The target is a type III secretion system protein from Enterobacterales.

Target sequence: MNDAQAWLHWWTEGYWQQAEESWHSLAFFQQPDSLTSRLQSIDPQLIARQLGIEARLPSAPHALTLSLLALTAQQQNLVLRLTAEICGIYSPEPNDPLLPDEAQQWCKRISRALRPGLWLPDNLASPWQVTCLLLLRHVLPTGCWQRVRFLFPQPWVSACEAEQGAELAHNKLLPLWESALWRASLPVALASGPAQETQDVAA

Starting nanobody (VHH), numbered sequentially along the chain: QVQLVESGGGLVQAGGSLRLSCAASGFTISPVLSYWYRQAPGKEREWVAAIIFIGDRTEYADSVKGRFTISRDNAKNTVYLQMNSLKPEDTAVYYCYVRSLLEYWGQGTQVTVSA

Folding the sequences together gives this model.
């Protein structure tokens, strides 16, 4: 499968197949697999409509979305954590893992460079996960957001989507997310090298 | 189909320099990350250097910091590893790795550093 085929597969079905577990209480995820397979074969937009997604042709591959999708679930959660640290909105929860000192210092440097306190809206939603998703929603194209959201807990997404749109400058949001994605993708952050030959092994 | 072809390896005396190239073809989506790895005989593959598309940010393993430089030429779809002050311990097969939505590895190029 080439990279263009991988994008189309994600756009049409991969996004809901990879949904975070809290989404499985929705009626779509409770229906028989045979029905889902039939709807998918008829028209993937039927599934998109069941999931509240606007009918539209697949967009061209989107760089920021691809960067997020290339990460593991653990790295994707780290992206949210780093974004919250940079924005100064992180609030520790029980059993949250500690960021290494170098990562915390890095977040402080990026925060000083981007100055999010100057352009983030006042009275942002709590908890910080919902606020991070609001920022993500505003930086992604709509079709990408409507699919990417399934990576994250449904209660956070629901709270994020219930909030009124804020005036958020794309030119401020883009560097924020690019920085967080960069940091989360580093092999040093994972302590070991990437998985070998995962894409080249057929059996 | 994506292909990564490494070149520029060879035999060099300690203290010398080599420049490795990783030429990429067949991408329809720009890579997010490019890495160099190496594997010495009888050892596990280890990460050496990374270049990340956004901002041309680079990172290096501690064992090569100050001696190796990763760079890229987007017009040629090529990533380079400039290796200076080479040591016998740098002897290995060097692999190019590229990540986007999918992962790709090159076939490797041998670097041998004689004492």
């Amino acid at each position: 499968m080439n990279d263009a085929q991988a994008w189309l597969h994600w756009w049409t079905e991969g996004y809901w197949q990879q949904a975070e577990e809290s989404w499985h209480s929705l009626a779509f995820f409770q229906q028989p697999d045979s029905l889902t397979s039939r709807l998918q074969s008829i028209d993937p937009q039927l599934i998109a409509r069941q999931l509240g997604i606007e009918a539209r042709l697949p967009s061209a591959p989107h760089a920021l979305t691809l960067s997020l999708l290339a990460l593991t679930a653990q790295q994707q959660n780290l992206v949210l954590r780093l974004t919250a640290e940079i924005c100064g909105i992180y609030s520790p929860e029980p059993n949250d893992p500690l960021l290494p000192d170098e990562a915390q210092q890095w977040c402080k440097r990026i925060s000083r460079a981007l100055r999010p306190g100057l352009w983030l809206p006042d009275n942002l939603a709590s908890p910080w996960q919902v606020t991070c998703l609001l920022l993500l929603r505003h930086v992604l194209p709509t079709g990408c957001w409507q699919r990417v959201r399934f990576l994250f807990p449904q209660p956070w997404v629901s709270a994020c989507e219930a909030e009124q749109g804020a005036e958020l400058a794309h030119n401020k949001l883009l560097p924020l997310w690019e920085s967080a994605l960069w940091r989360a993708s580093l092999p040093v952050a994972l302590a070991s090298g990437p998985a070998q030959e995962t894409q080249d092994v057929a059996a | 189909q994506v292909q990564l072809v490494e070149s520029g390896g060879g035999l060099v005396q300690a203290g010398g320099s080599l420049r490795l190239s990783c030429a990429a073809s067949g991408f329809t989506i720009s890579p997010v990350l490019s890495y160099w790895y190496r594997q010495a005989p009888g050892k596990e593959r280890e990460w050496v250097a990374a270049i990340i598309f956004i901002g041309d940010r680079t990172e290096y393993a501690d064992s090569v910091k100050g001696r190796f430089t990763i760079s890229r030429d987007n017009a040629k779809n090529t990533v380079y590893l400039q290796m200076n002050s080479l040591k016998p311990e740098d002897t290995a097969v060097y692999y190019c790795y590229v990540r986007s939505l999918l992962e790709y590895w090159g076939q490797g190029t041998q670097v041998t550093v004689s004492a």

All structures here are predicted, and the binding outcomes are computed from their interfaces rather than measured.

## Candidate 1: Leu102→Ile

Which is predicted to bind more tightly, the Leu102→Ile variant or its parent sequence, the starting nanobody?

The parent sequence. Leu102, in the binder's CDR3 loop, rests against Ala6 in a target helix. With isoleucine, the binder cannot be placed reliably. The two side chains are equally large, so branching closer to the backbone may be the difficulty. Leucine stays.

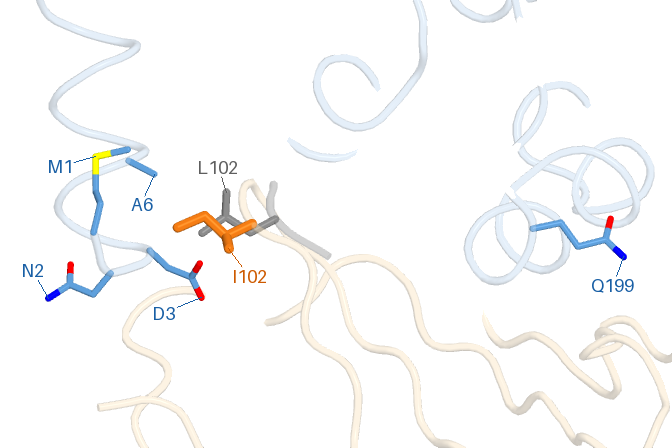
Leu102→Ile, with the old side chain gray, the new one orange and target residues, including Asn2 and Ala6, blue. Throughout, dashed lines are the polar contacts of just the one model drawn; the text follows the consensus of the predictions, so the two can differ.

## Candidate 2: Glu59→Phe

Is predicted binding worse or better with Glu59→Phe?

Worse. Glu59 in CDR2 lies against the target's Leu186, a neighbor that might seem to welcome a hydrophobic ring. Yet the phenylalanine variant has no dependable modelled position. The ring may be too bulky, or the lost charge may matter, and the replacement is dropped.

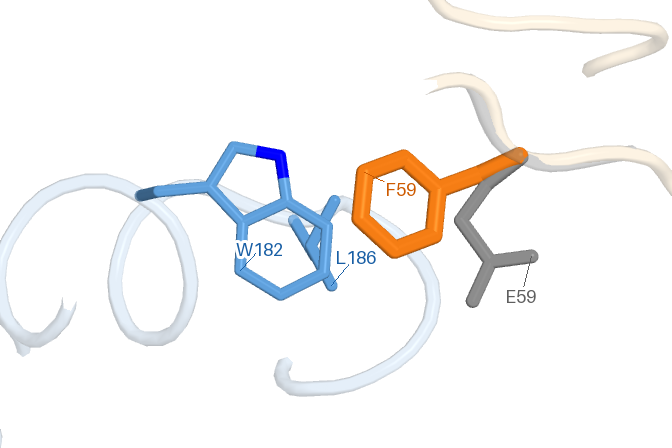
Glu59→Phe, laid onto the parent's pose beside target Trp182 and Leu186.

## Candidate 3: Leu102→Asp

How is modelled binding affected by Leu102→Asp?

Negatively. Leucine offers the target's Ala6 a nonpolar surface, whereas aspartate is shorter and charged, and it leaves the binder's placement uncertain. A carboxylate is probably a poor partner for alanine's methyl group, so Leu102 is retained.

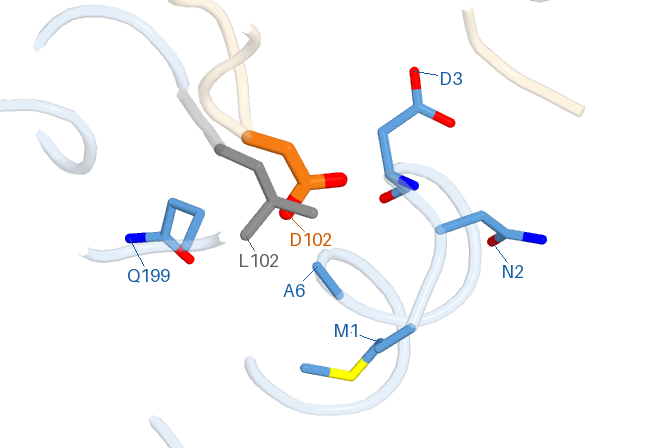
Leu102→Asp, laid onto the parent's pose near target Asn2, Asp3 and Ala6.

## Candidate 4: Arg57→Glu

If Arg57→Glu were made, would binding be expected to suffer?

Yes, it would. Arg57 in CDR2 hydrogen-bonds to the target's Ser179 and leans on its Trp182. Glutamate shortens the side chain and reverses the charge, and no convincing arrangement of the complex emerges. Either difference could be responsible. The parent sequence stands.

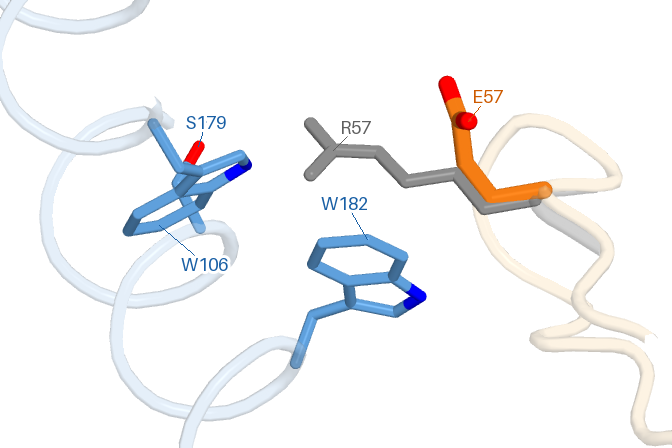
Arg57→Glu, laid onto the parent's pose with target Trp106, Ser179 and Trp182.

## Candidate 5: Leu33→Phe

What does Leu33→Phe do to the binder's predicted affinity?

It raises it. Leu33 in CDR1 touches only Ser185 on the target. Phenylalanine keeps that contact and also reaches the target's Ser67, Ala70 and Leu71. The larger ring appears to fill space between two helical stretches, burying surface that leucine cannot reach. This candidate becomes the parent sequence.

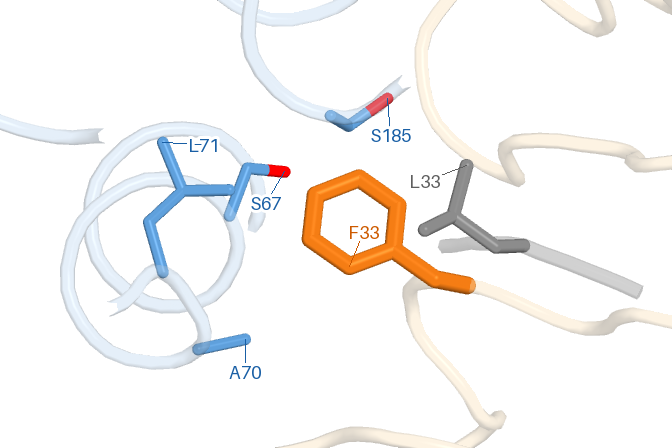
Leu33→Phe among target Ser67, Ala70, Leu71 and Ser185.

## Candidate 6: Arg99→Gly

True or false: relative to the parent sequence, Arg99→Gly is predicted to favor binding?

False; it is predicted to disfavor binding strongly. Arg99 in CDR3 hydrogen-bonds to the target at Gln75 and at the backbone of Ala70. Glycine has no side chain to make those bonds, and the variant lacks a trustworthy binding position. Extra flexibility in the loop may add to the cost. Glycine is not adopted.

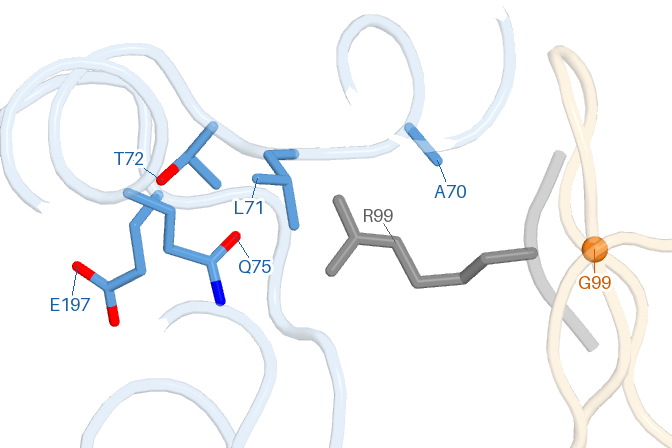
Arg99→Gly near target Ala70, Leu71 and Gln75.

## Candidate 7: Arg99→Asn

Between the Arg99→Asn variant and the parent sequence, which is expected to hold the target more tightly?

The parent sequence, by a wide margin. Asparagine preserves the hydrogen bond to the target's Ala70 backbone but loses the one to Gln75. Elsewhere, binder Thr28 and Ile29 gain hydrogen bonds to target Asp3, without rescuing the candidate. A short, neutral donor seems insufficient at position 99, and it is set aside.

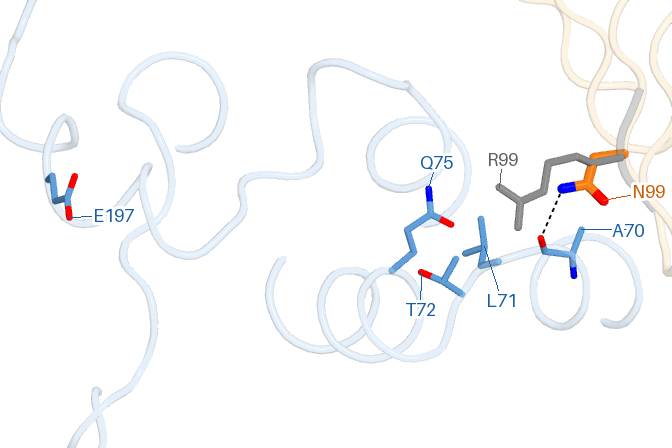
Arg99→Asn beside target Ala70, Thr72 and Gln75.

## Candidate 8: Arg99→Lys

Does computed binding get worse or better with Arg99→Lys?

Better. Lysine keeps the hydrogen bond to the target's Ala70 backbone and gives up the one to Gln75, while binder Leu102 gains contact with target Asn2. Asparagine bonds the same way at this position and fares far worse, which suggests that a long, positively charged side chain is what counts and that the Gln75 bond is dispensable. Lys99 joins Phe33 in the parent sequence.

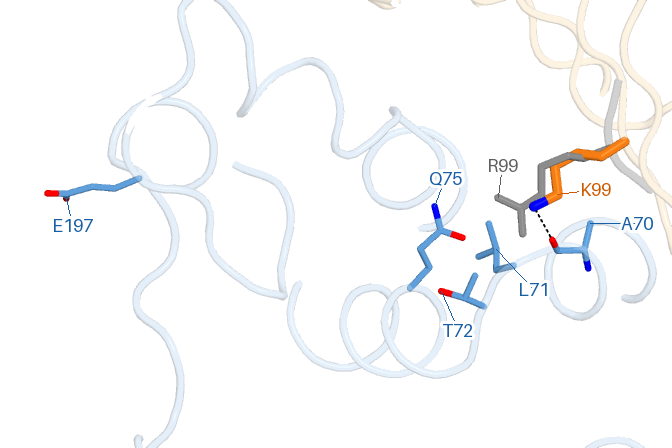
Arg99→Lys with target Ala70, Gln75 and Glu197.

## Candidate 9: Tyr35→Leu

How does Tyr35→Leu affect predicted binding?

It weakens it. Tyr35 in CDR1 hydrogen-bonds to the backbone of target Ser185 and sits against Pro187. Leucine retains the proline contact but has no hydroxyl for the bond.

The binder also shifts. Its Val32 meets target Ala70, and its Ser100 and Tyr104 hydrogen-bond to target Asp3, but its Phe33 pulls away from target Ser67, Ala70 and Leu71. Tyrosine may therefore help set the orientation that other contacts depend on, and it is kept.

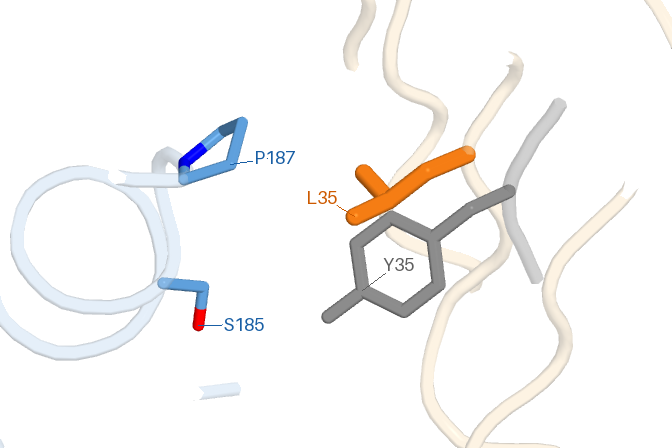
Tyr35→Leu next to target Ser185 and Pro187.

## Candidate 10: Arg57→Asn

Would modelled binding suffer with Arg57→Asn?

Yes, severely. Asparagine still touches the target's Trp182, but arginine's hydrogen bond and packing with target Ser179 are gone. Since glutamate also does poorly here, this position probably needs arginine's reach, its positive charge or both. Arg57 remains.

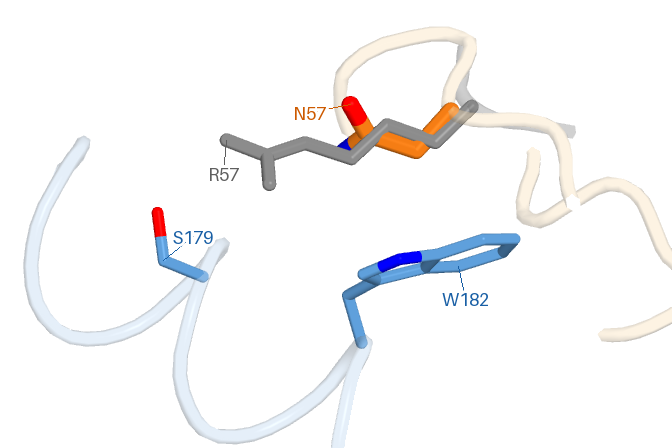
Arg57→Asn beside target Ser179 and Trp182.

## Candidate 11: Ile29→Val

What does Ile29→Val do to computed affinity?

Nothing meaningful. Ile29 in CDR1 contacts the target's Asp3, Ala4 and Pro61, and its backbone hydrogen-bonds to Asp3. The smaller valine still meets Asp3 and Pro61, though without that bond or the Ala4 contact, and binder Ile54 picks up target Ala63. These changes may be minor or may offset each other. The parent sequence keeps isoleucine.

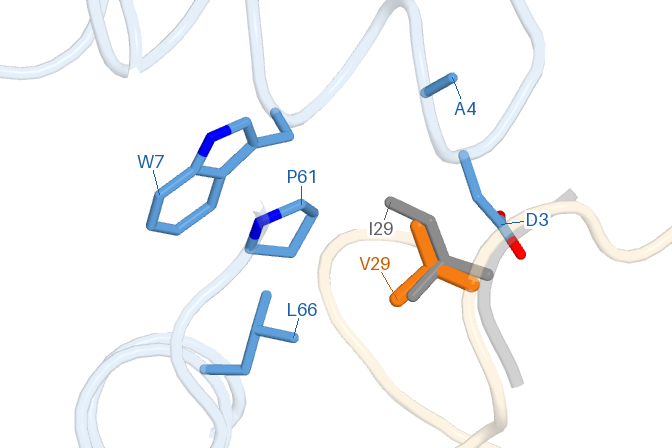
Ile29→Val near target Asp3, Ala4 and Pro61.

## Candidate 12: Ser100→Tyr

Is it true or false that Ser100→Tyr would improve predicted binding over the parent sequence?

False; predicted binding falls sharply. Ser100 in CDR3 only grazes the target's Asp3 and Ala70, and with tyrosine the complex has no well-defined arrangement. Light contact need not mean spare room: a large ring may crowd the target or distort the loop. Serine stays.

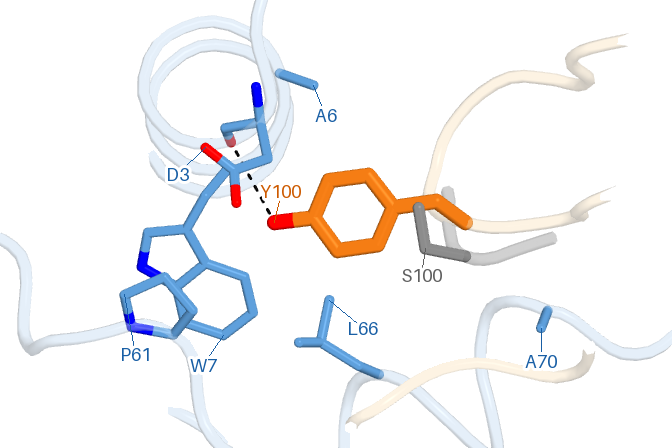
Ser100→Tyr among target Asp3, Trp7, Leu66 and Ala70.

## Candidate 13: Leu102→Phe

Which is modelled as the tighter binder, the Leu102→Phe variant or the parent sequence?

The parent sequence, by far. Leu102 fits against the target's Asn2 and Ala6, while the phenylalanine variant cannot be positioned with confidence. Isoleucine, aspartate and phenylalanine all fall short here, so leucine's particular shape seems to matter beyond its hydrophobicity. The replacement is discarded.

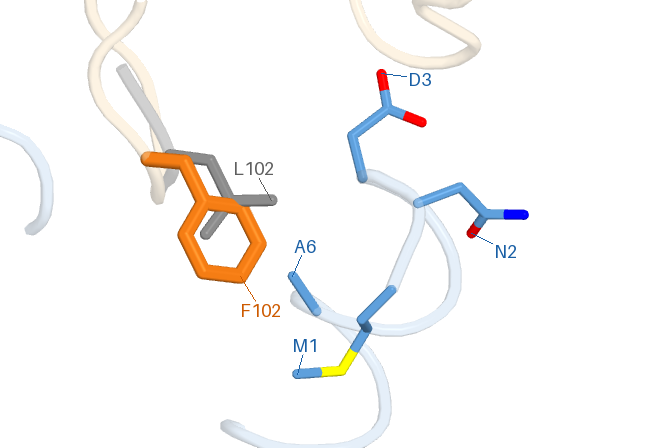
Leu102→Phe beside target Met1, Asn2, Asp3 and Ala6.

## Candidate 14: Ile52→Met

With Ile52→Met, is binding expected to be worse or better?

Much better. Both side chains at this CDR2 position lie against the target's Trp182, and binder Leu102 actually loses its contact with target Asn2, so the contacts alone do not explain the gain. One possibility is that the flexible methionine, with its polarizable sulfur, fits the indole ring more closely. Met52 is carried into the parent sequence.

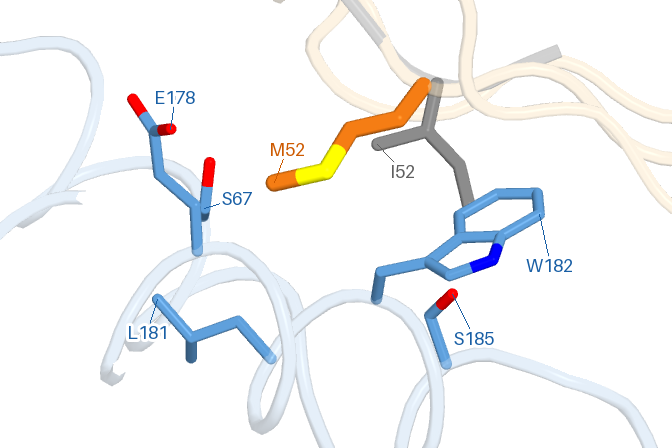
Ile52→Met near target Leu181, Trp182 and Ser185.

## Candidate 15: Ile54→Leu

How is predicted binding affected by Ile54→Leu?

Hardly at all. Ile54 in CDR2 contacts the target's Ala63 and Glu178. Leucine holds both and adds target Leu64, but an extra contact need not bring a benefit. This site appears to tolerate either branching pattern, and the parent sequence is unchanged.

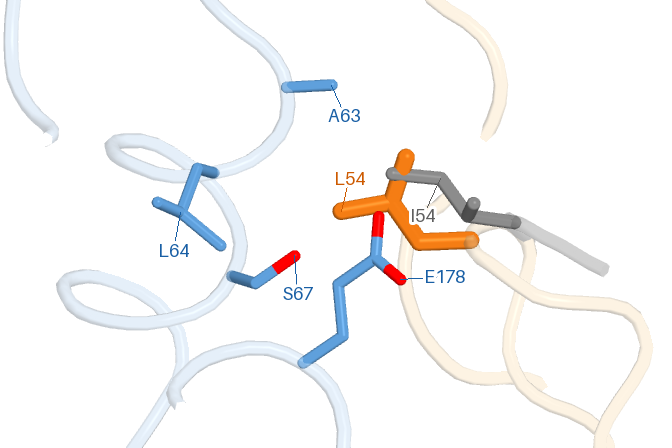
Ile54→Leu with target Ala63, Leu64 and Glu178.

## Candidate 16: Thr28→Ala

If Thr28→Ala were made, would computed binding suffer?

No, it would hold steady. Thr28 in CDR1 hydrogen-bonds to the target's Asp3 through both backbone and side chain. Alanine keeps the backbone bond and gains contact with target Ala4. The hydroxyl may contribute little, or the new packing may compensate for its loss. With no gain, Thr28 stays.

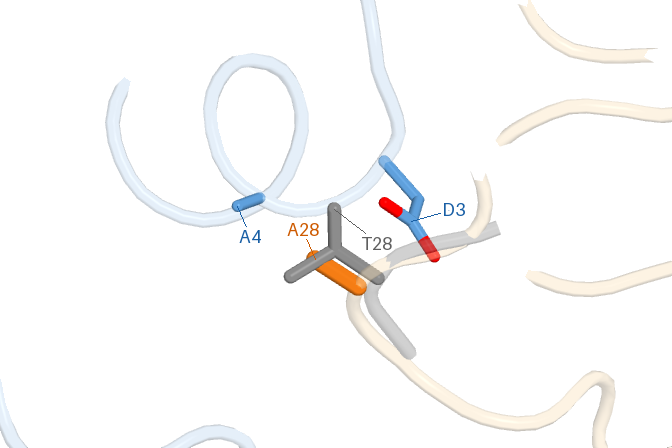
Thr28→Ala beside target Asp3 and Ala4.

## The resulting design

The best design overall is candidate 14, which carries Leu33→Phe/Ile52→Met/Arg99→Lys. It is predicted to bind far better than the starting nanobody, and its interface is modelled with confidence.

Final sequence: QVQLVESGGGLVQAGGSLRLSCAASGFTISPVFSYWYRQAPGKEREWVAAIMFIGDRTEYADSVKGRFTISRDNAKNTVYLQMNSLKPEDTAVYYCYVKSLLEYWGQGTQVTVSA

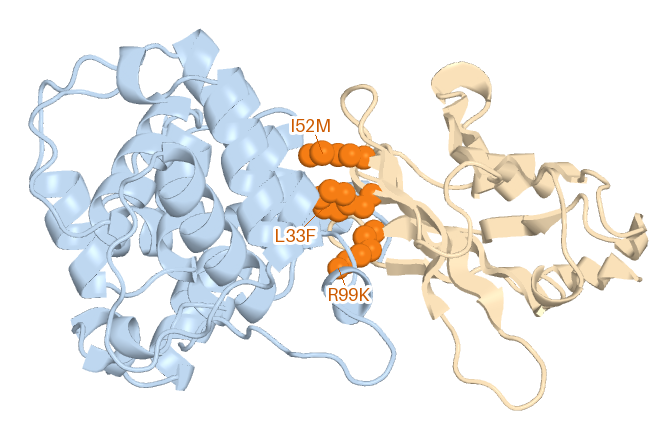
The whole final complex, with the target pale blue, the binder pale orange and the side chains from Leu33→Phe/Ile52→Met/Arg99→Lys as orange spheres.

## What this target wants from a binder

In CDR1, the predictions favor an aromatic ring at binder position 33, bridging the target's Ser67 to Leu71 stretch and its Ser185. They also favor tyrosine at 35, whose hydroxyl can reach the Ser185 backbone. In CDR2, the target's Trp182 is the focus, met by the binder's Ala50, a flexible methionine at 52, glutamate at 59 and a long arginine at 57 that also hydrogen-bonds to target Ser179.

In CDR3, the preference is for a long, positive side chain at 99, with lysine ahead of arginine, bonded to the target's Ala70 backbone. A small residue suits 100, and leucine suits 102. Binder Leu101 occupies a hydrophobic patch formed by target Ala6, Trp7, Leu66 and Leu69, although no candidate tests its importance.

Binder positions 28, 29 and 54 tolerate the modest replacements tried. The predictions argue against shorter side chains lacking positive charge at 57 or 99, aromatic bulk at 59, 100 or 102, isoleucine or aspartate at 102, and trading the tyrosine at 35 for leucine.